The target is a glutaredoxin from Gammaproteobacteria.

Target sequence: MNEVVIFTTRWCPFCIRAKALLDRKAVVYQEVAVDGDAAMRQEMAEAAGATSVPQIWIGGQHIGGCDQLYGLERSGGLDPLLAC

Starting nanobody, numbered sequentially along the chain: QVQLVESGGGSVQAGGSLRLSCAASGNDAILWNMGWFRQGPGKEREGVASIRRIRGTTYYTDSVKGRFTISQDNAKNTIYLQMNSLKPEDTAMYFCAGVFFSRKLGVDPSDYSYWGRGTQVTVSS

Folding the sequences together gives this model.
């Protein structure tokens, strides 16, 4: 199973929605809260090319945010990526 | 799946230099932290140097500071270890290690998920 990392803040409805999909698939993921950690949030933004949360990596591949994660699910691409 | 392959090991006389390379292959994943570890005869594996690849921050153990330099290829999952002023005590199997994410940078082996098979460095007196 590929490693999953999701960057979040506590006041983030899209973060909650993204985690709900991962939870439904019984994915073990690492949640990285960036509340009050400007250095970590900036490093996330540099790696993602975007400042918003959530930002999700699966197996080291940048997926994007909530919409991109759900898009992968709709296209049937998410399960194979998680299983690799 | 990420695989790490070390190269550049060999034999050299004390005072000499070697340059190790470690390339990550597999998918297009970027490992945020990568580092070098070593295991000498009859010793436990110990950290040598590590790099946080997003911003290029480095960490060195005291025994190699000023003699070894960790660096990276800007565009690739590849790191290097330039080893100068080598001593017989540097003789070891050198391992490349990496992890997609760890909040802090260091040389604790438990923070690393991917490991190479190692390359031997032998320093004769």
């Amino acid at each position: 199973m590929n490693e999953v990392v999701i960057f979040t803040t506590r006041w983030c409805p899209f973060c909650i929605r993204a985690k709900a999909l991962l939870d439904r698939k019984a994915v073990v993921y690492q949640e990285v809260a960036v509340d009050g950690d400007a250095a970590m949030r900036q490093e996330m933004a540099e790696a993602a090319g975007a400042t918003s949360v959530p930002q999700i990596w699966i197996g080291g591949q940048h997926i994007g945010g909530c919409d991109q994660l759900y898009g992968l699910e709709r296209s049937g691409g998410l399960d194979p990526l998680l299983a690799c | 799946q990420v695989q790490l392959v070390e190269s550049g090991g060999g034999s050299v006389q004390a005072g000499g230099s070697l340059r190790l390379s470690c390339a990550a292959s597999g998918n297009d994943a970027i490992l945020w932290n990568m580092g070098w570890f070593r295991q000498g005869p009859g010793k436990e594996r110990e950290g040598v140097a590590s790099i946080r690849r997003i911003r290029g921050t480095t960490y060195y153990t005291d025994s190699v500071k000023g003699r070894f330099t960790i660096s990276q290829d800007n565009a690739k999952n590849t790191i290097y270890l330039q080893m100068n002023s080598l001593k017989p005590e540097d003789t070891a199997m050198y391992f490349c290690a990496g992890v997609f994410f760890s909040r802090k940078l260091g040389v604790d082996p438990s923070d690393y998920s991917y490991w190479g098979r190692g390359t031997q460095v032998t320093v004769s007196s």

All structures are computed rather than measured, so every effect on binding is a prediction.

I30→L/I54→K renders the binder less potent at binding the target, as modeled against the starting design. Position 30, in CDR1, only grazes target G60 with either side chain. In CDR2, I54 rests against target E43, whereas K54 lies against A47 and forms no salt bridge with the nearby glutamates. Binder R55 gains a hydrogen bond to the backbone of target A39 but loses its packing on Q42 and its salt bridge with E46. This disturbance of CDR2 may explain the decline, although neither substitution is tested alone. The starting design remains the current lead.

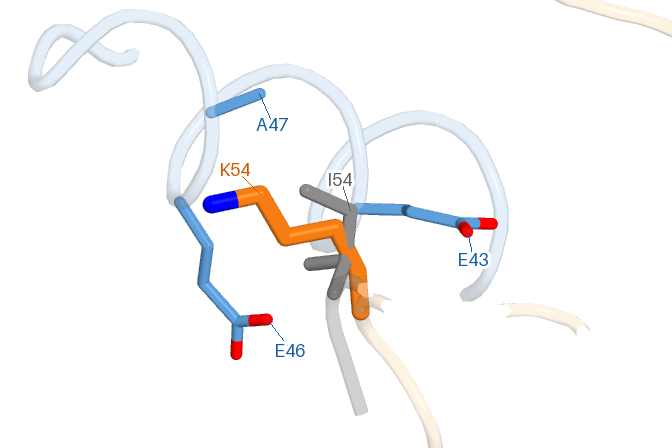
I54→K beside target E43, E46 and A47, with the old side chain in gray, the new one in orange and target residues in blue. Dashes in these pictures mark polar contacts in a single prediction; some don't hold up in repeat predictions, and the text doesn't count them.

What R52→K/F101→T does is sharply reduce predicted binding. In the current lead, R52 forms a salt bridge with target E43, and F101 in CDR3 covers a largely hydrophobic patch made of target V5, F7, Q30, V32 and M40. The variant cannot be placed reliably on the target and is dropped. Lysine keeps the charge but lacks arginine's broad hydrogen-bonding head, and threonine is probably too small to cover the patch.

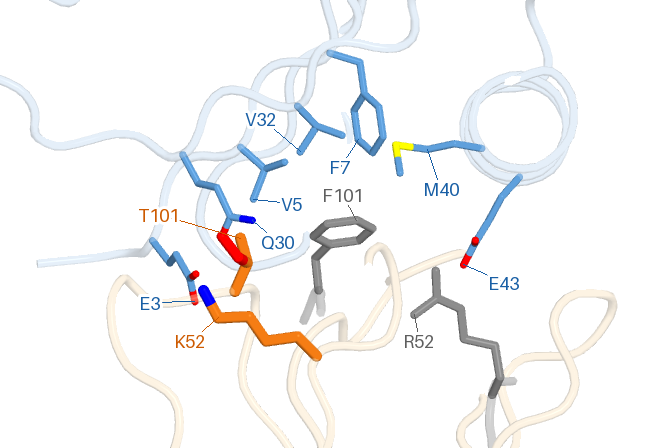
R52→K/F101→T with target V5, F7, V32, M40 and E43.

N27→K/I54→L is predicted to impair binding. Binder N27 hydrogen-bonds to the backbone of target G59, and I54 packs against target E43. The variant yields no dependable complex, so it is unclear whether the longer, charged residue at 27 or the altered branching at 54 is responsible. Neither is kept.

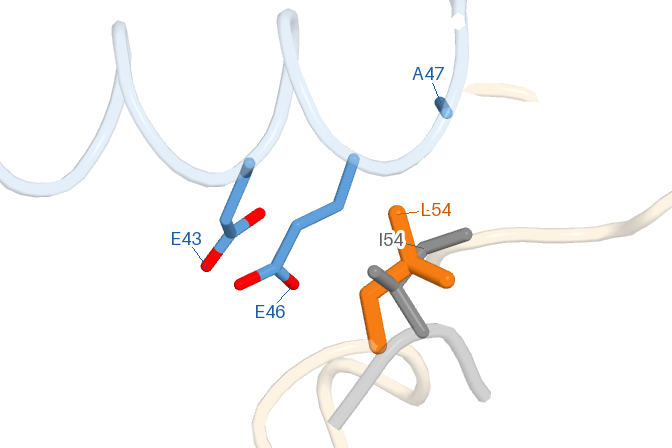
I54→L near target E43, E46 and A47.

For I30→F, computed binding stays about level. Phenylalanine, like isoleucine, only brushes target G60, which suggests that the extra hydrophobic area finds little to cover. The current lead retains I30.

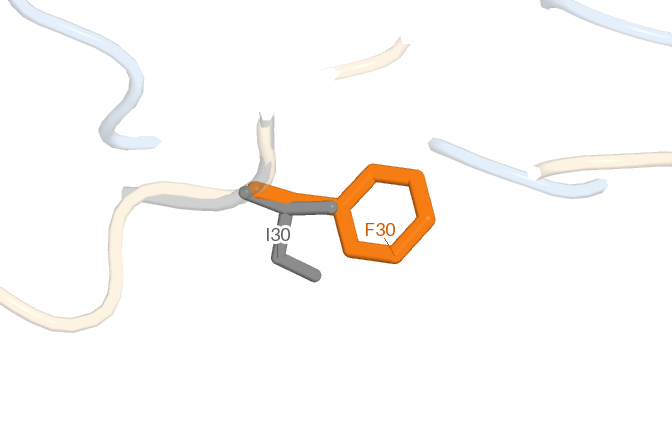
I30→F, with no target residue close enough to be drawn.

F101→N/R103→F renders the binder far less potent in the prediction. Besides placing a small polar group where F101 covers the hydrophobic patch, it removes an arginine with three roles: a salt bridge with target D37, a hydrogen bond to the A33 backbone and packing against M40. Phenylalanine can supply neither polar interaction. No credible binding arrangement emerges, and the variant is set aside.

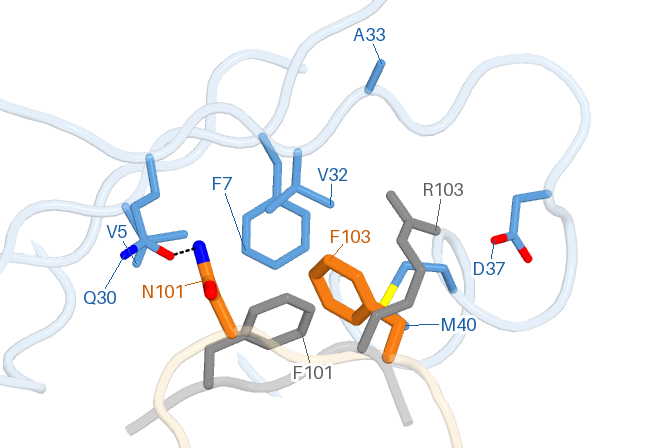
F101→N/R103→F among target V5, F7, V32, A33, D37 and M40.

The modeled effect of R52→Y/F101→P is to reduce binding greatly. Tyrosine cannot reproduce the charge pairing of R52 with target E43, while proline removes the aromatic ring at 101 and constrains the CDR3 backbone. Either could account for the lack of a well-defined complex, and the current lead is unchanged.

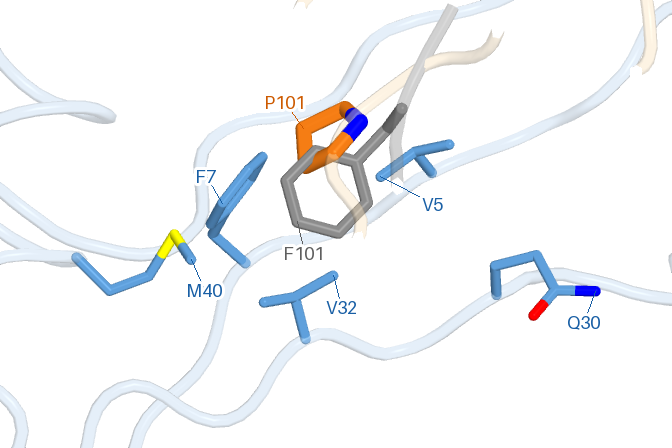
F101→P facing target V5, F7, Q30, V32 and M40.

I30→T/F100→L is expected to improve binding. T30 remains marginal to target G60. Binder F100 packs on target E3, V5, W57 and G60, whereas L100 gives up G60, adds V4 and forms a backbone hydrogen bond to E3. Elsewhere, binder Q1 meets target C84, I54 reaches A47 and S113 meets E3, while R55 leaves Q42. The smaller leucine may let CDR3 settle closer to the target's first strand, although its effect is not isolated. Both substitutions enter the current lead.

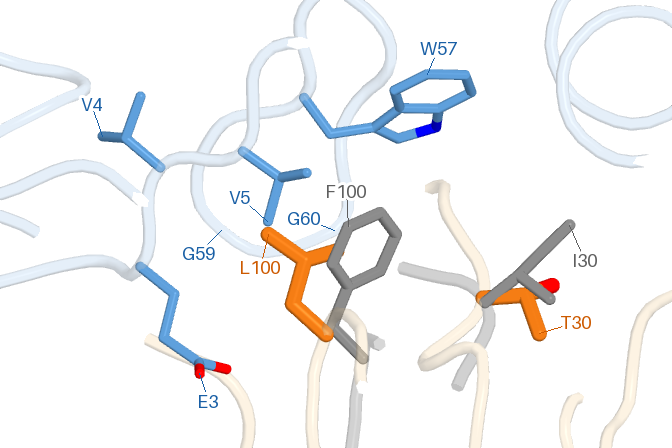
I30→T/F100→L with target E3, V4, V5, W57 and G60.

With F101→L/R103→Q, predicted binding falls steeply. In the current lead, F101 packs on target V5, F7, V32 and M40 and makes a backbone hydrogen bond to Q30. Leucine offers less surface to this patch, and neutral glutamine cannot replace the salt bridge from R103 to target D37. The variant's position on the target is unresolved, and it is discarded.

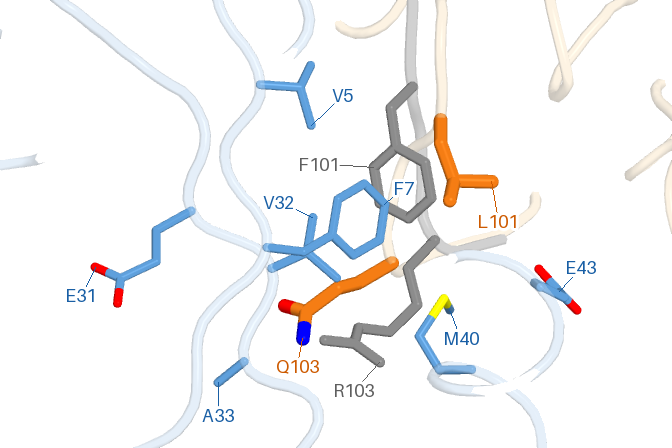
F101→L/R103→Q near target V5, F7, V32, A33 and M40.

D28→N renders the binder neither more nor less potent, as computed. D28 has no persistent target contact, and N28 merely skims target G60, so the charge at this CDR1 position appears to matter little. D28 stays.

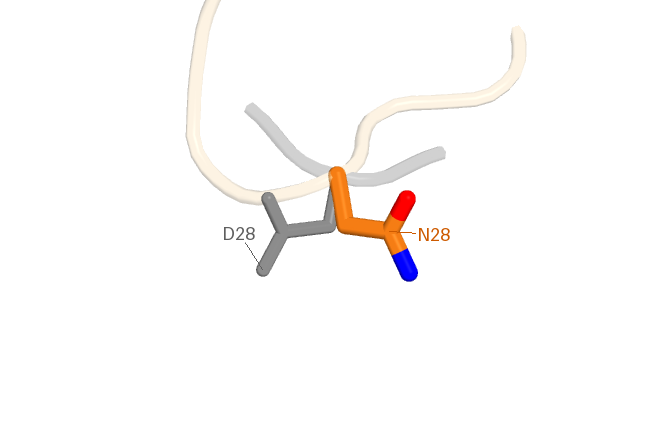
D28→N, with no target residue near enough to appear.

What F101→L does on its own is markedly reduce modeled binding. L101 still touches target F7 and V32 but loses V5, M40 and the backbone hydrogen bond to Q30. Binder R55 switches its salt bridge from target E46 to E43, while binder Q1 and L100 lose target C84 and V4, respectively. Hydrophobicity alone therefore seems insufficient: the broad phenyl ring is probably needed to span the patch, consistent with every earlier replacement at 101. F101 is retained.

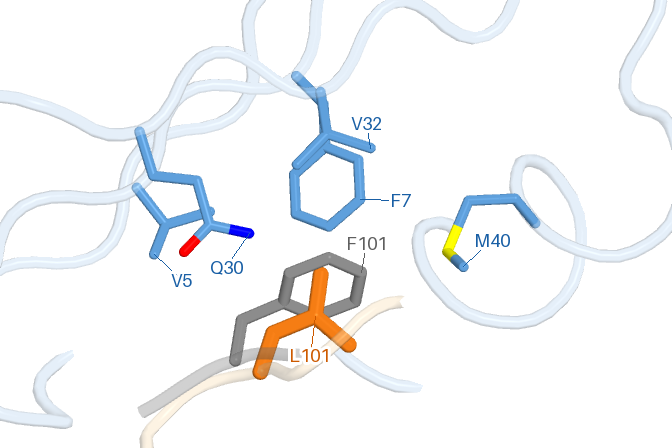
F101→L against target V5, F7, Q30, V32 and M40.

L100→M/R103→N is predicted to impair binding severely. Methionine exchanges the compact, branched shape of L100, which fits against target E3, V4, V5 and W57, for a more flexible chain. Asparagine is shorter than R103 and has no charge to pair with target D37. Without a trustworthy model of the complex, the two effects cannot be separated, and neither substitution is adopted.

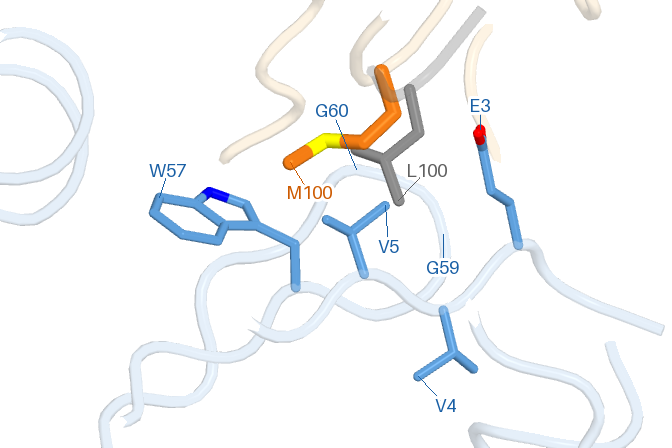
L100→M beside target E3, V4, V5 and W57.

For N27→V/R55→Y, computed binding goes down substantially. N27 no longer makes a stable contact in the current lead, whereas R55 packs on target E43 and forms a salt bridge with E46. Removing a positive charge beside this acidic helix is a plausible cause, but the variant adopts no convincing bound orientation and valine may also contribute. The current lead stands.

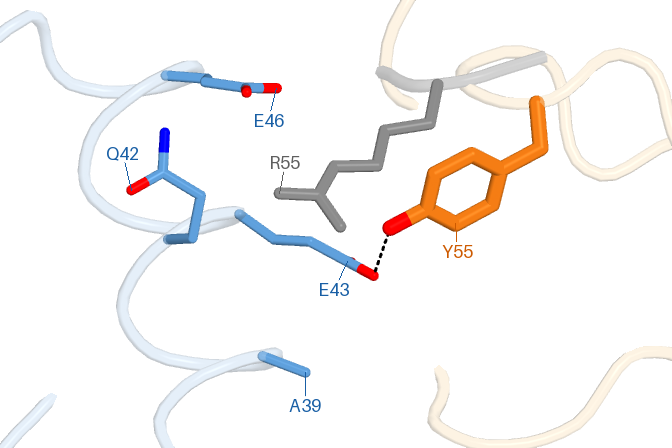
R55→Y beside target A39, Q42, E43 and E46.

N27→W/T30→F renders the binder more potent in the model. W27 brings a large ring against target Q61, and F30 forms a backbone-to-backbone hydrogen bond with G60, which T30 only grazes. Binder W32 now hydrogen-bonds to target E43 instead of packing on it, I54 adds E46, and A29 loses G60. Since the new bond at 30 uses main-chain atoms, CDR1 may have shifted as a whole. Phenylalanine at 30 is neutral in the starting design, which hints at a role for W27 without isolating it. Both substitutions are carried forward.

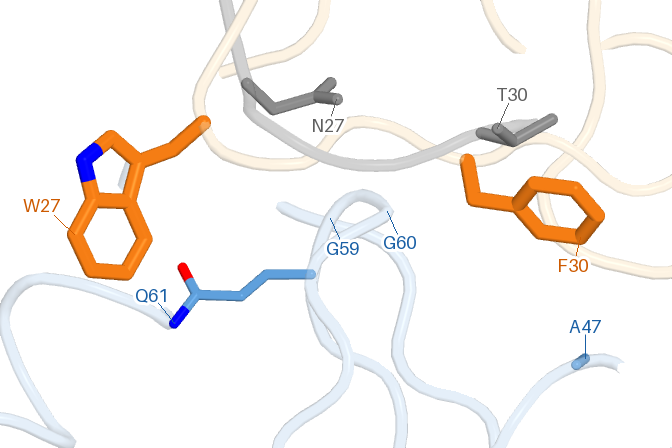
N27→W/T30→F with target A47, G59, G60 and Q61.

The predicted effect of F30→Y/Y114→E is to reduce binding considerably. Y30 preserves the backbone bond with target G60 and adds packing on A47. In CDR3, however, Y114 packs on target E3 and hydrogen-bonds to both its side chain and its backbone, while E114 makes no lasting contact, possibly because the two glutamates repel. Binder S113 also leaves E3, and R103 loses its bond to target A33. The variant is not kept.

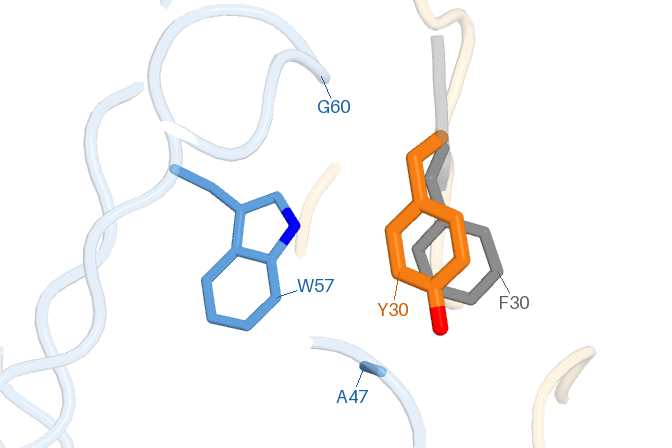
F30→Y near target A47, W57 and G60.

Y114→F is expected to impair binding strongly. Only a hydroxyl is removed, yet both hydrogen bonds from this position to target E3 disappear and the ring barely reaches it. Binder L100 and S113 lose their backbone bond and packing with E3, respectively, and Q1 leaves target C84, although R103 gains packing on M40. The hydroxyl appears to secure the whole network around E3, which could also explain the result with E114. The current lead keeps Y114.

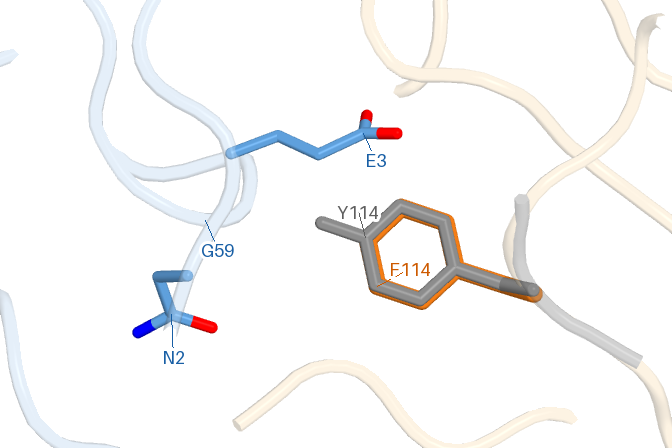
Y114→F beside target N2, E3 and G59.

With L31→F, modeled binding goes up. L31 has no regular contact with the target, and F31 touches target G59 and G60 only lightly. Binder R55 gains a salt bridge with target E43, Y114 gains a hydrogen bond to N2, and R103 packs on M40 while losing its bond to A33. The ring's own contacts hardly explain the improvement, so an indirect effect on loop position is possible. F31 joins the current lead.

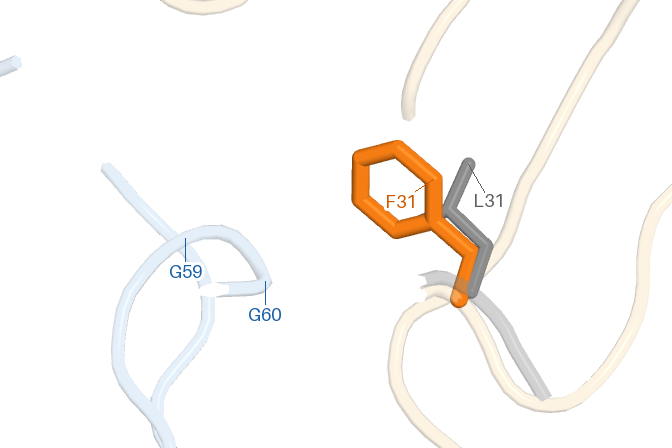
L31→F near target G59 and G60.

This variant is the best overall. It carries N27→W/I30→F/L31→F/F100→L and is predicted to bind far better than the starting design, through a confidently modeled interface.

Final sequence: QVQLVESGGGSVQAGGSLRLSCAASGWDAFFWNMGWFRQGPGKEREGVASIRRIRGTTYYTDSVKGRFTISQDNAKNTIYLQMNSLKPEDTAMYFCAGVLFSRKLGVDPSDYSYWGRGTQVTVSS

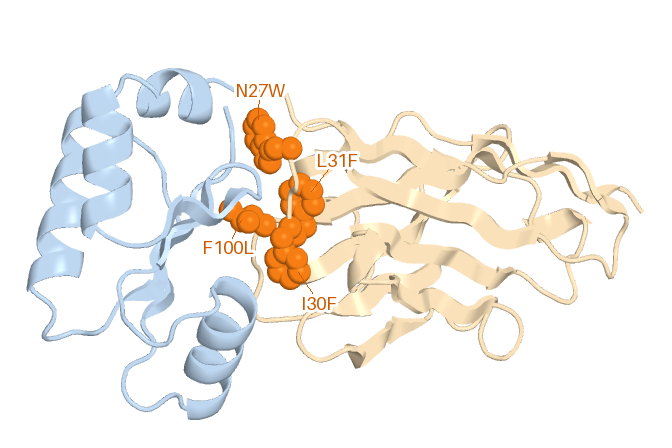
The final complex, with the target in pale blue, the binder in pale orange and side chains that differ from the start as orange spheres.

The predictions favor a binder with phenylalanine at 101 spanning target V5, F7, V32 and M40, flanked by L100 on E3, V4, V5 and W57 and by W32, never varied here, on F7, A47 and W57. They also favor tyrosine at 114, with its hydroxyl available to target N2 and E3. Arginines at 52, 55 and 103 complement the acidic surface around target E43 and D37, and I54 packs on the helix bearing E43, though these positions are varied only alongside others. In CDR1, the preferred combination is aromatic: W27 near target G59 and L81, F30 bonded through its backbone to G60, and F31 beside them. The changes to avoid are smaller or polar side chains at 101, loss of the hydroxyl at 114 and, less certainly, replacement of I54 or the arginines.